The target is a sulfurtransferase from an Acidiferrobacteraceae bacterium: MVENVWFLVDQAEEQIDVLSVEEFENEISAGTAVGLDIRDTRDRIRQGVIANTLHAPRGMLEFLVDPNSGYHDSMFDPSKRYILYCGLGGQSALAAKTMLEMGYKNVGHLGPGLTGWGEAGKPIDTVDK

The starting design is an 82-residue minibinder: SLMKEALKYILKNVENERIREFAEEALKRVGKGISVNERYEIYGEIKRAAYSLPKEIGEPILEILKALKKELRKEYEEEKRQ

Structure prediction before any mutation:
């Protein structure tokens, strides 16, 4: 039987922090967490981004977070808190669980994604080239 | 049912038209009888809506969803054994 993806998202969310729009906004502005956009570049250009967040596309994430990988990005430090976001909050939950499984202890995601951020009336920035 | 309770709460308390339209359509689907997979999909959409709403409106939805999640998980696991 092929597992239901939303069942998997629900299970992932039991192991990570799930933030509302207000909680995410507060933590980014206070500097207590690093916000991380895991969408690809095309989505960032088409839909915009949340200000003061970093970018690490989901397709490379495991390689970027691993300090022993040739692809390691120094933005990733296992001692820091990371809150991931995507469009709808499905992919980011699964990605945050992967980071937790790889040894990051303080990870979560923006539950309603960029869509919920926009529905709450929060600013969405354009991405220049 | 707990799912109907959450959807009706949305229709009573939420002004956002897209969220209200989702709730109206979801109530129709629930009334016709739907699979546990379809119920998980609707549960997820309710949860995402709750997290996008002001705290005083979204938190009561999340409380209903705590109990609903337990119900859905039992059903999903039972269906997997069949």
């Amino acid at each position: 039987m092929v597992e239901n993806v939303w069942f998997l998202v629900d299970q992932a969310e039991e192991q990570i922090d799930v933030l509302s729009v207000e909680e995410f906004e507060n933590e980014i502005s206070a500097g207590t967490a690093v916000g991380l956009d895991i969408r690809d570049t095309r989505d960032r250009i088409r839909q915009g981004v949340i200000a003061n967040t970093l970018h690490a596309p989901r397709g490379m994430l495991e390689f970027l977070v691993d300090p022993n990988s040739g692809y390691h990005d120094s933005m990733f430090d296992p001692s820091k808190r990371y809150i991931l976001y995507c469009g709808l909050g499905g992919q980011s939950a699964l990605a945050a669980k992967t980071m937790l499984e790889m040894g990051y202890k303080n990870v979560g995601h923006l539950g309603p994604g960029l869509t919920g951020w926009g529905e709450a009336g929060k600013p969405i920035d354009t991405v220049d080239k | 049912s707990l799912m109907k309770e959450a959807l009706k709460y949305i229709l009573k308390n939420v002004e956002n038209e897209r969220i209200r339209e989702f709730a109206e359509e979801a109530l129709k689907r629930v009334g016709k009888g739907i699979s546990v997979n379809e119920r998980y999909e609707i549960y997820g959409e309710i949860k995402r809506a709750a997290y996008s709403l002001p705290k005083e409106i979204g938190e009561p939805i999340l409380e209903i969803l705590k109990a609903l999640k337990k119900e859905l998980r039992k059903e999903y696991e039972e269906e997997k054994r069949q």

The site runs from the target's N-terminal loop along a helix bearing the aromatic Trp6 and Phe7 and the acidic Asp10, Glu13 and Glu14. It continues across Val18, Ser20 and Val21 to Pro112 and the helix carrying Gly116 and Glu119. The binder initially meets this surface with its third and fourth helices. All structures and binding effects here are computed; none has been measured in the laboratory.

Each mutant is compared with the template, the best design so far, and substitutions are always in the binder. The first, Glu77Leu in helix 4, is predicted to be neutral. Glutamate only grazes the target's Phe7, whereas leucine rests against the ring, and binder Glu41 gains a hydrogen bond to target Trp6. Neither brings an advantage, so the starting design remains the template.

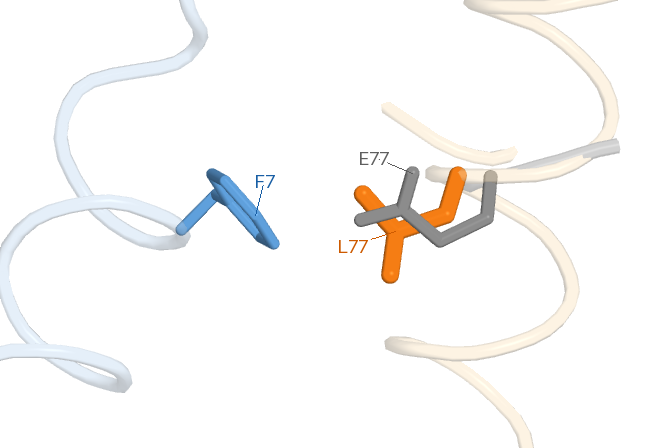
Glu77Leu beside target Phe7, with the old side chain gray, the new one orange and target residues blue. In every panel, a dashed line is a polar contact in that particular model; some don't hold up in repeat predictions, and the text doesn't count them.

Arg48Lys, in helix 3, leaves predicted affinity about the same. Lysine keeps arginine's contacts with target Trp6, Leu88 and Pro112 and adds a hydrogen bond to the Leu88 backbone. Both side chains have long aliphatic stems, which may make them interchangeable here.

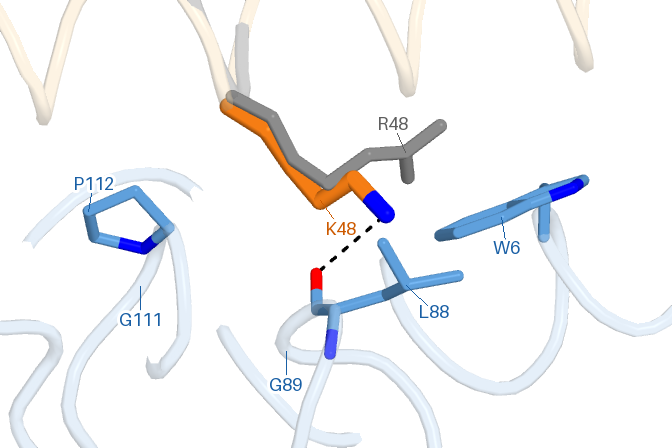
Arg48Lys among target Trp6, Leu88 and Pro112.

The double mutant Asn37Gln with Lys69His is also predicted to be neutral. In helix 3, the longer glutamine loses asparagine's hydrogen bond to target Asn4 and merely brushes Met1 and Asn4. In helix 4, histidine replaces lysine's salt bridge to target Glu14 with hydrogen bonds to Asp10 and Glu14, so those carboxylates still have a partner.

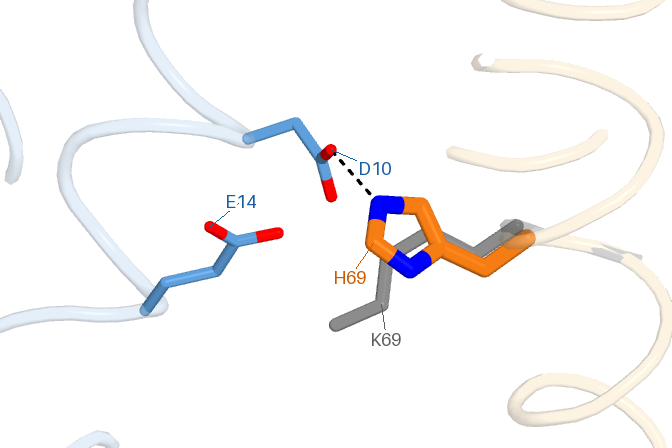
Lys69His with target Asp10 and Glu14.

Tyr40Glu with Arg48His, both in helix 3, is predicted to destabilize the complex. In the template, Tyr40 lies against target Phe7 and Asp10, and Arg48 against Trp6, Leu88 and Pro112. The mutant cannot be placed reliably, so its contacts are unknown. A glutamate near Asp10 could be repelled, but the pair does not separate the effects of its substitutions.

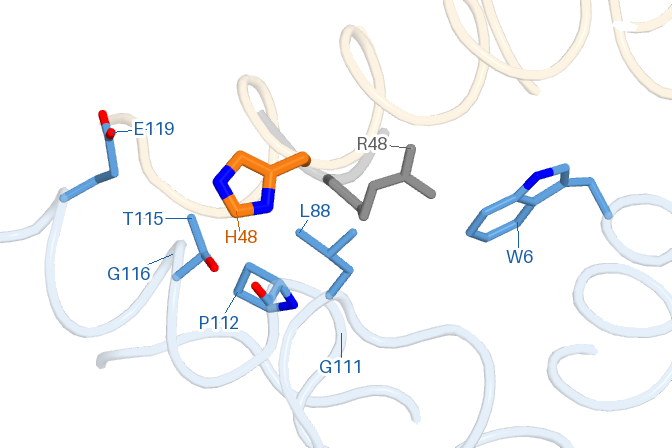
Arg48His near target Trp6, Leu88 and Pro112.

For Ser52Leu, in helix 3, the predicted effect is negligible. The small serine sits against target Pro112 and Gly116. The mutant's binding geometry is uncertain, so we cannot say how the bulkier leucine is accommodated.

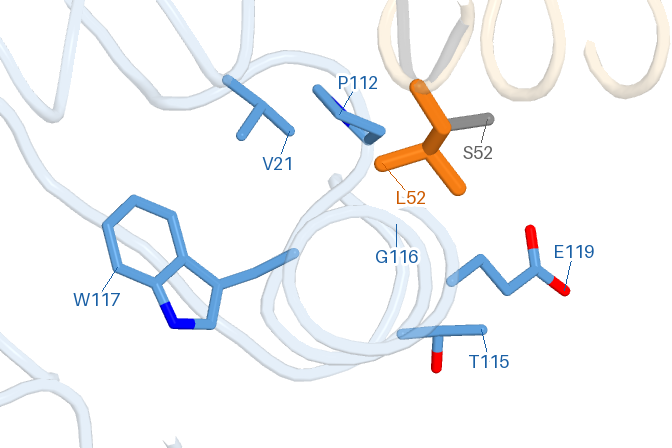
Ser52Leu, laid onto the earlier design's pose, near target Pro112 and Gly116.

Tyr40Arg is expected to reduce affinity. A positive charge might seem to suit target Asp10, but it comes at the cost of the aromatic ring beside Phe7. That ring may be the more valuable feature, although the mutant has no dependable model to confirm it.

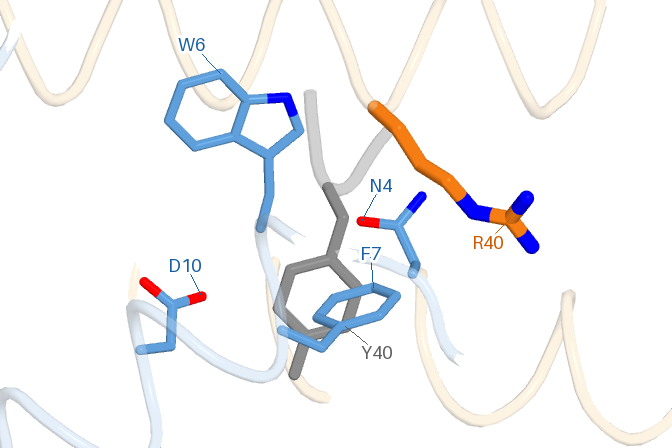
Tyr40Arg near target Trp6, Phe7 and Asp10.

Tyr40Asp gives a predicted loss, again without a trustworthy placement. Aspartate is short and shares the charge of target Asp10. Since either charge fares worse than tyrosine, the simplest inference is that this position needs a large, uncharged surface against Phe7.

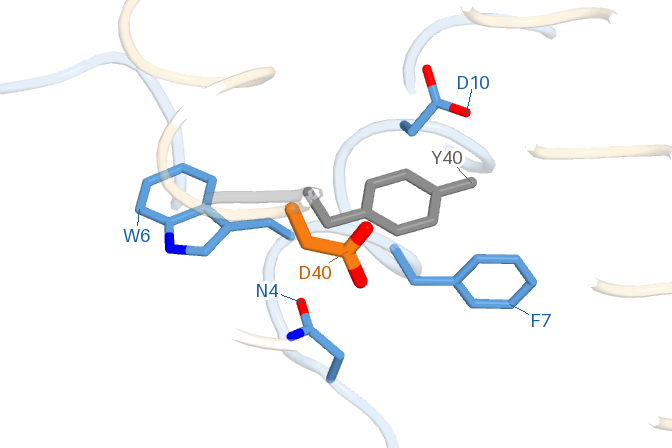
Tyr40Asp, laid onto the earlier design's pose, near target Phe7 and Asp10.

Lys80Arg, near the end of helix 4, is predicted to be neutral. Lysine touches target Met1 and forms a salt bridge with Glu3. Arginine preserves the charge, but the model is too uncertain to show whether it preserves the contacts.

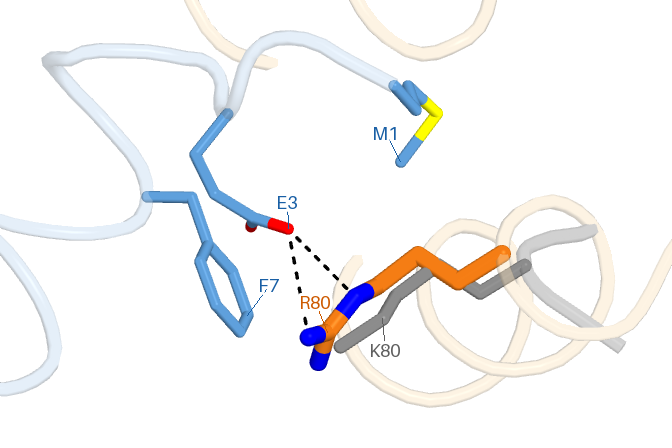
Lys80Arg near target Met1 and Glu3.

With Tyr43His, in helix 3, computed affinity hardly moves. Tyrosine donates a hydrogen bond to target Asp10, while the shorter histidine makes no persistent contact. The bond appears dispensable, perhaps because binder Lys47 and Arg73 also pair with that carboxylate in the template.

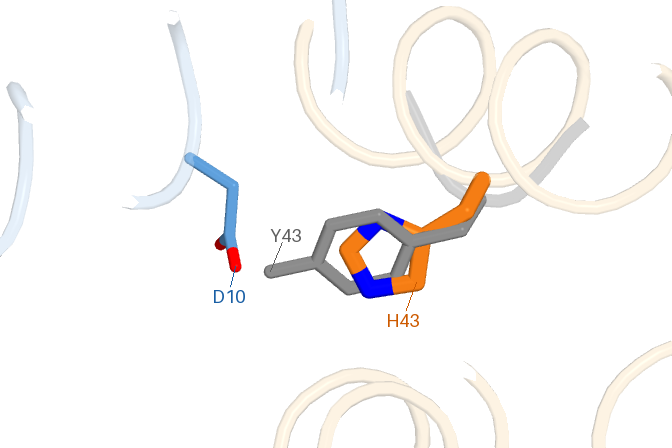
Tyr43His beside target Asp10.

Asn16Leu, in the loop before helix 2, is predicted to stabilize the complex. Asparagine scarcely reaches target Glu119, but leucine settles against it. A glutamate has nonpolar methylenes beneath its charge, and covering them may extend the interface at this edge. This mutant becomes the template.

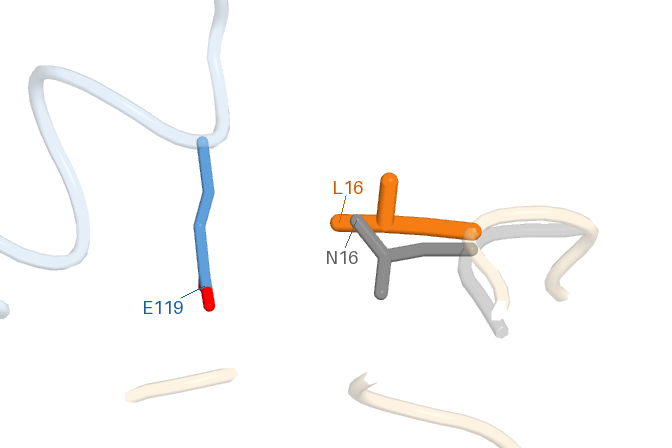
Asn16Leu beside target Glu119.

On that background, Tyr76Val with Glu77Trp, in helix 4, brings neither a predicted gain nor a loss. Tyr76 spans target Met1, Asn4 and Phe7 and hydrogen-bonds to Glu3 and the Asn4 backbone; valine keeps only the Phe7 contact. Tryptophan finds no lasting partner where glutamate had skimmed Phe7. Binder Tyr40 gains contact and a hydrogen bond with target Asp10, which might compensate.

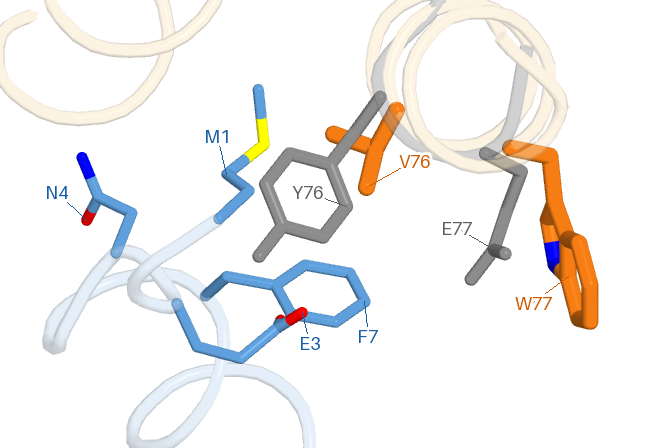
Tyr76Val and Glu77Trp near target Met1, Glu3, Asn4 and Phe7.

Tyr76His is predicted to be neutral. The smaller ring retains the hydrogen bond to target Glu3 and the contact with Phe7 but lets go of Met1 and Asn4. In this template, tyrosine's full reach over the target's N-terminus seems unnecessary.

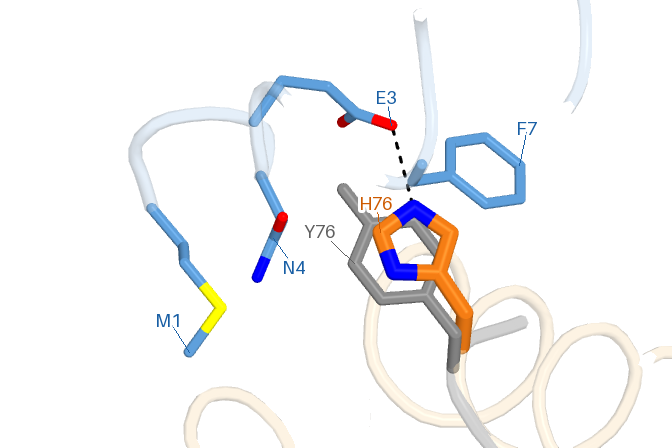
Tyr76His near target Glu3, Asn4 and Phe7.

Lys69His, now without Asn37Gln, has no appreciable predicted effect. Histidine again hydrogen-bonds to target Asp10 and Glu14 in place of lysine's salt bridge to Glu14, and binder Tyr40 gains contact with Asp10. A hydrogen-bond donor apparently serves as well as a full charge here.

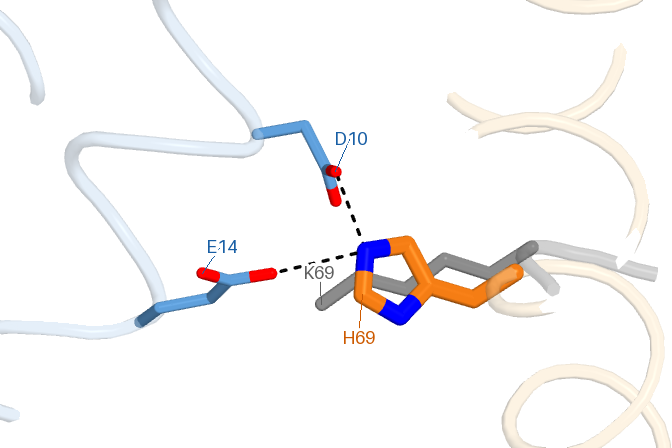
Lys69His between target Asp10 and Glu14.

Arg48Tyr is expected to leave affinity much as it was. Tyrosine keeps arginine's contacts with target Trp6 and Pro112, adds Gly89, His109 and Gly111, and hydrogen-bonds to Glu13. Binder Glu41 also meets Trp6, but binder Tyr51 loses its backbone hydrogen bond to target Val21. A gain in one place may be paid for in another.

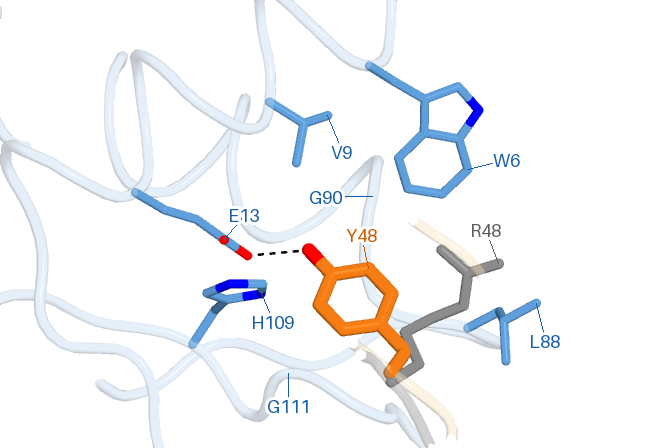
Arg48Tyr among target Trp6, Glu13, His109 and Gly111.

Arg73Tyr, in helix 4, is predicted to be beneficial. Arginine's salt bridges to target Asp10 and Glu14 give way to an aromatic contact with Phe7. Exposed ion pairs compete with water and often contribute little, so covering the phenyl ring is plausibly the better use of this position, especially with binder Lys69 nearby to serve the acids. Tyr73 joins Leu16 in the template.

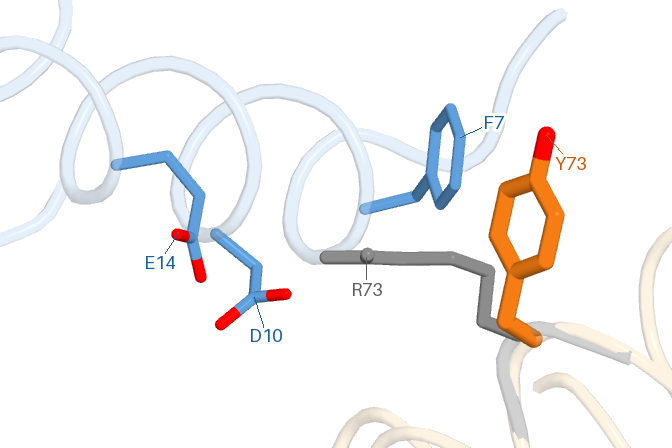
Arg73Tyr with target Phe7, Asp10 and Glu14.

Asn37Asp with Tyr76Leu gives a large predicted loss. Aspartate keeps the hydrogen bond to target Asn4 but brings negative charge toward an acidic surface. Leucine still touches Asn4 and Phe7, yet lacks tyrosine's Met1 contact and its hydrogen bonds to Glu3 and the Asn4 backbone. Binder Lys69 also loses its salt bridge to target Asp10 and its close contact with Glu14. Valine lost the same hydrogen bonds at position 76 without penalty, albeit in an earlier template, so neither substitution can be singled out.

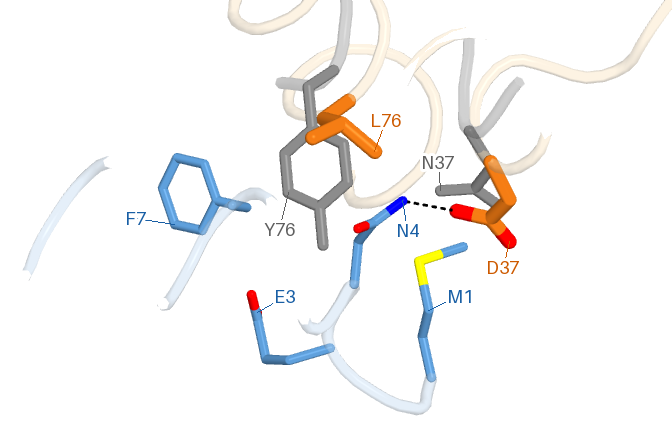
Tyr76Leu and Asn37Asp near target Met1, Glu3, Asn4 and Phe7.

Arg18Leu, in helix 2, is predicted to be strongly deleterious. Arginine lies along target Glu119 and forms a salt bridge with it, whereas leucine hardly reaches it, and binder Leu16 loses its contact there too. New contacts from binder Tyr73 to target Glu14 and binder Glu79 to target Met1 do not compensate. The arginine probably anchors this edge, satisfying the charge while Leu16 covers the stem.

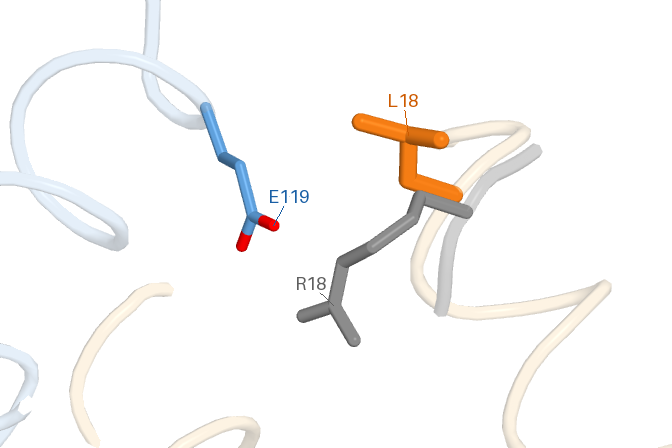
Arg18Leu beside target Glu119.

The predicted effect of Gly44Ala, in helix 3, is positive. Glycine makes no steady contact, while alanine's methyl group meets the target's Trp6. It likely fills a small gap against the indole, and alanine also favors a helix more than glycine does. Ala44 is carried into the template.

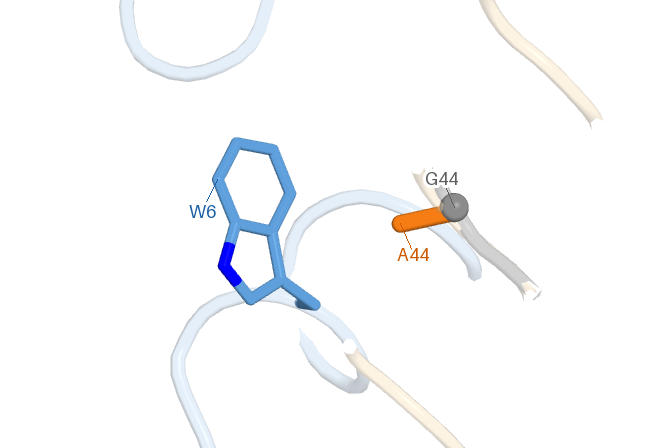
Gly44Ala beside target Trp6.

Tyr51Leu in helix 3, together with Glu77Arg in helix 4, is expected to enhance affinity. Leucine gives up tyrosine's contact with target Val18 but keeps Ser20, Pro112 and the backbone hydrogen bond to Val21. Arginine has no stable partner where glutamate grazed Phe7, though the charge reversal may suit the acidic target. Elsewhere, binder Tyr40 gains contact with target Trp6 and Asp10, and binder Asn37 rests against target Asn4 instead of hydrogen-bonding to it. Binder Lys47 loses its salt bridge to target Asp10, and binder Tyr76 leaves target Met1. These shifts do not clearly explain the gain or assign it to either substitution, and both are kept.

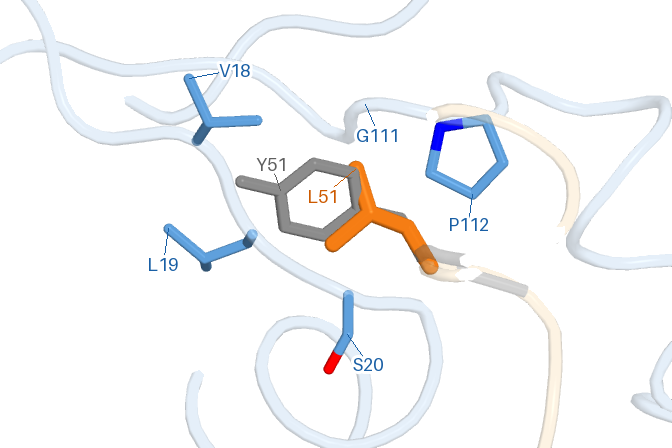
Tyr51Leu near target Val18, Ser20 and Pro112.

This mutant is the best design overall, combining Asn16Leu, Gly44Ala, Tyr51Leu, Arg73Tyr and Glu77Arg. It is predicted to bind far better than the starting design, with a confidently modelled interface.

Its sequence is: SLMKEALKYILKNVELERIREFAEEALKRVGKGISVNERYEIYAEIKRAALSLPKEIGEPILEILKALKKELYKEYREEKRQ

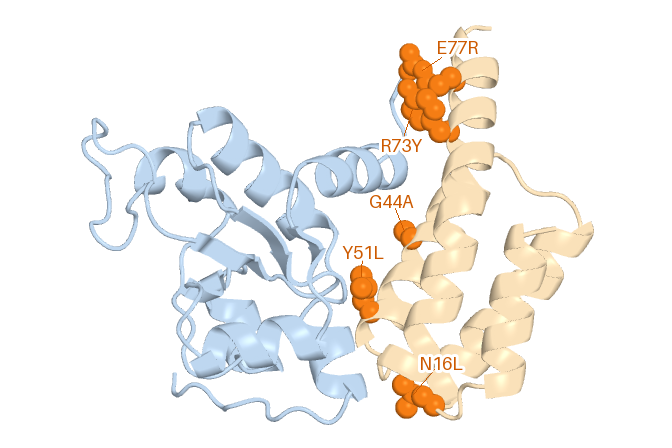
The final complex, with the target pale blue, the binder pale orange and the side chains that differ from the start as orange spheres.

The predictions favor a binder that covers the target's Trp6 and Phe7, using aromatic rings at binder positions 40 and 73 and a small methyl group at 44. At target Glu119, they favor leucine at binder 16 alongside arginine at 18. Binder Lys47 and Lys69 pair with the acidic stretch from Asp10 to Glu14, with histidine an acceptable alternative at 69. Around target Pro112, binder 48 accepts arginine, lysine or tyrosine, and leucine at 51 preserves the backbone hydrogen bond to target Val21; it is favored together with arginine at 77. The changes to avoid are a charge at 40, leucine in place of Arg18, and aspartate at 37 combined with leucine at 76. Extra contacts alone do not guarantee a predicted gain, and a salt bridge can be worth trading, as at 73, or keeping, as at 18.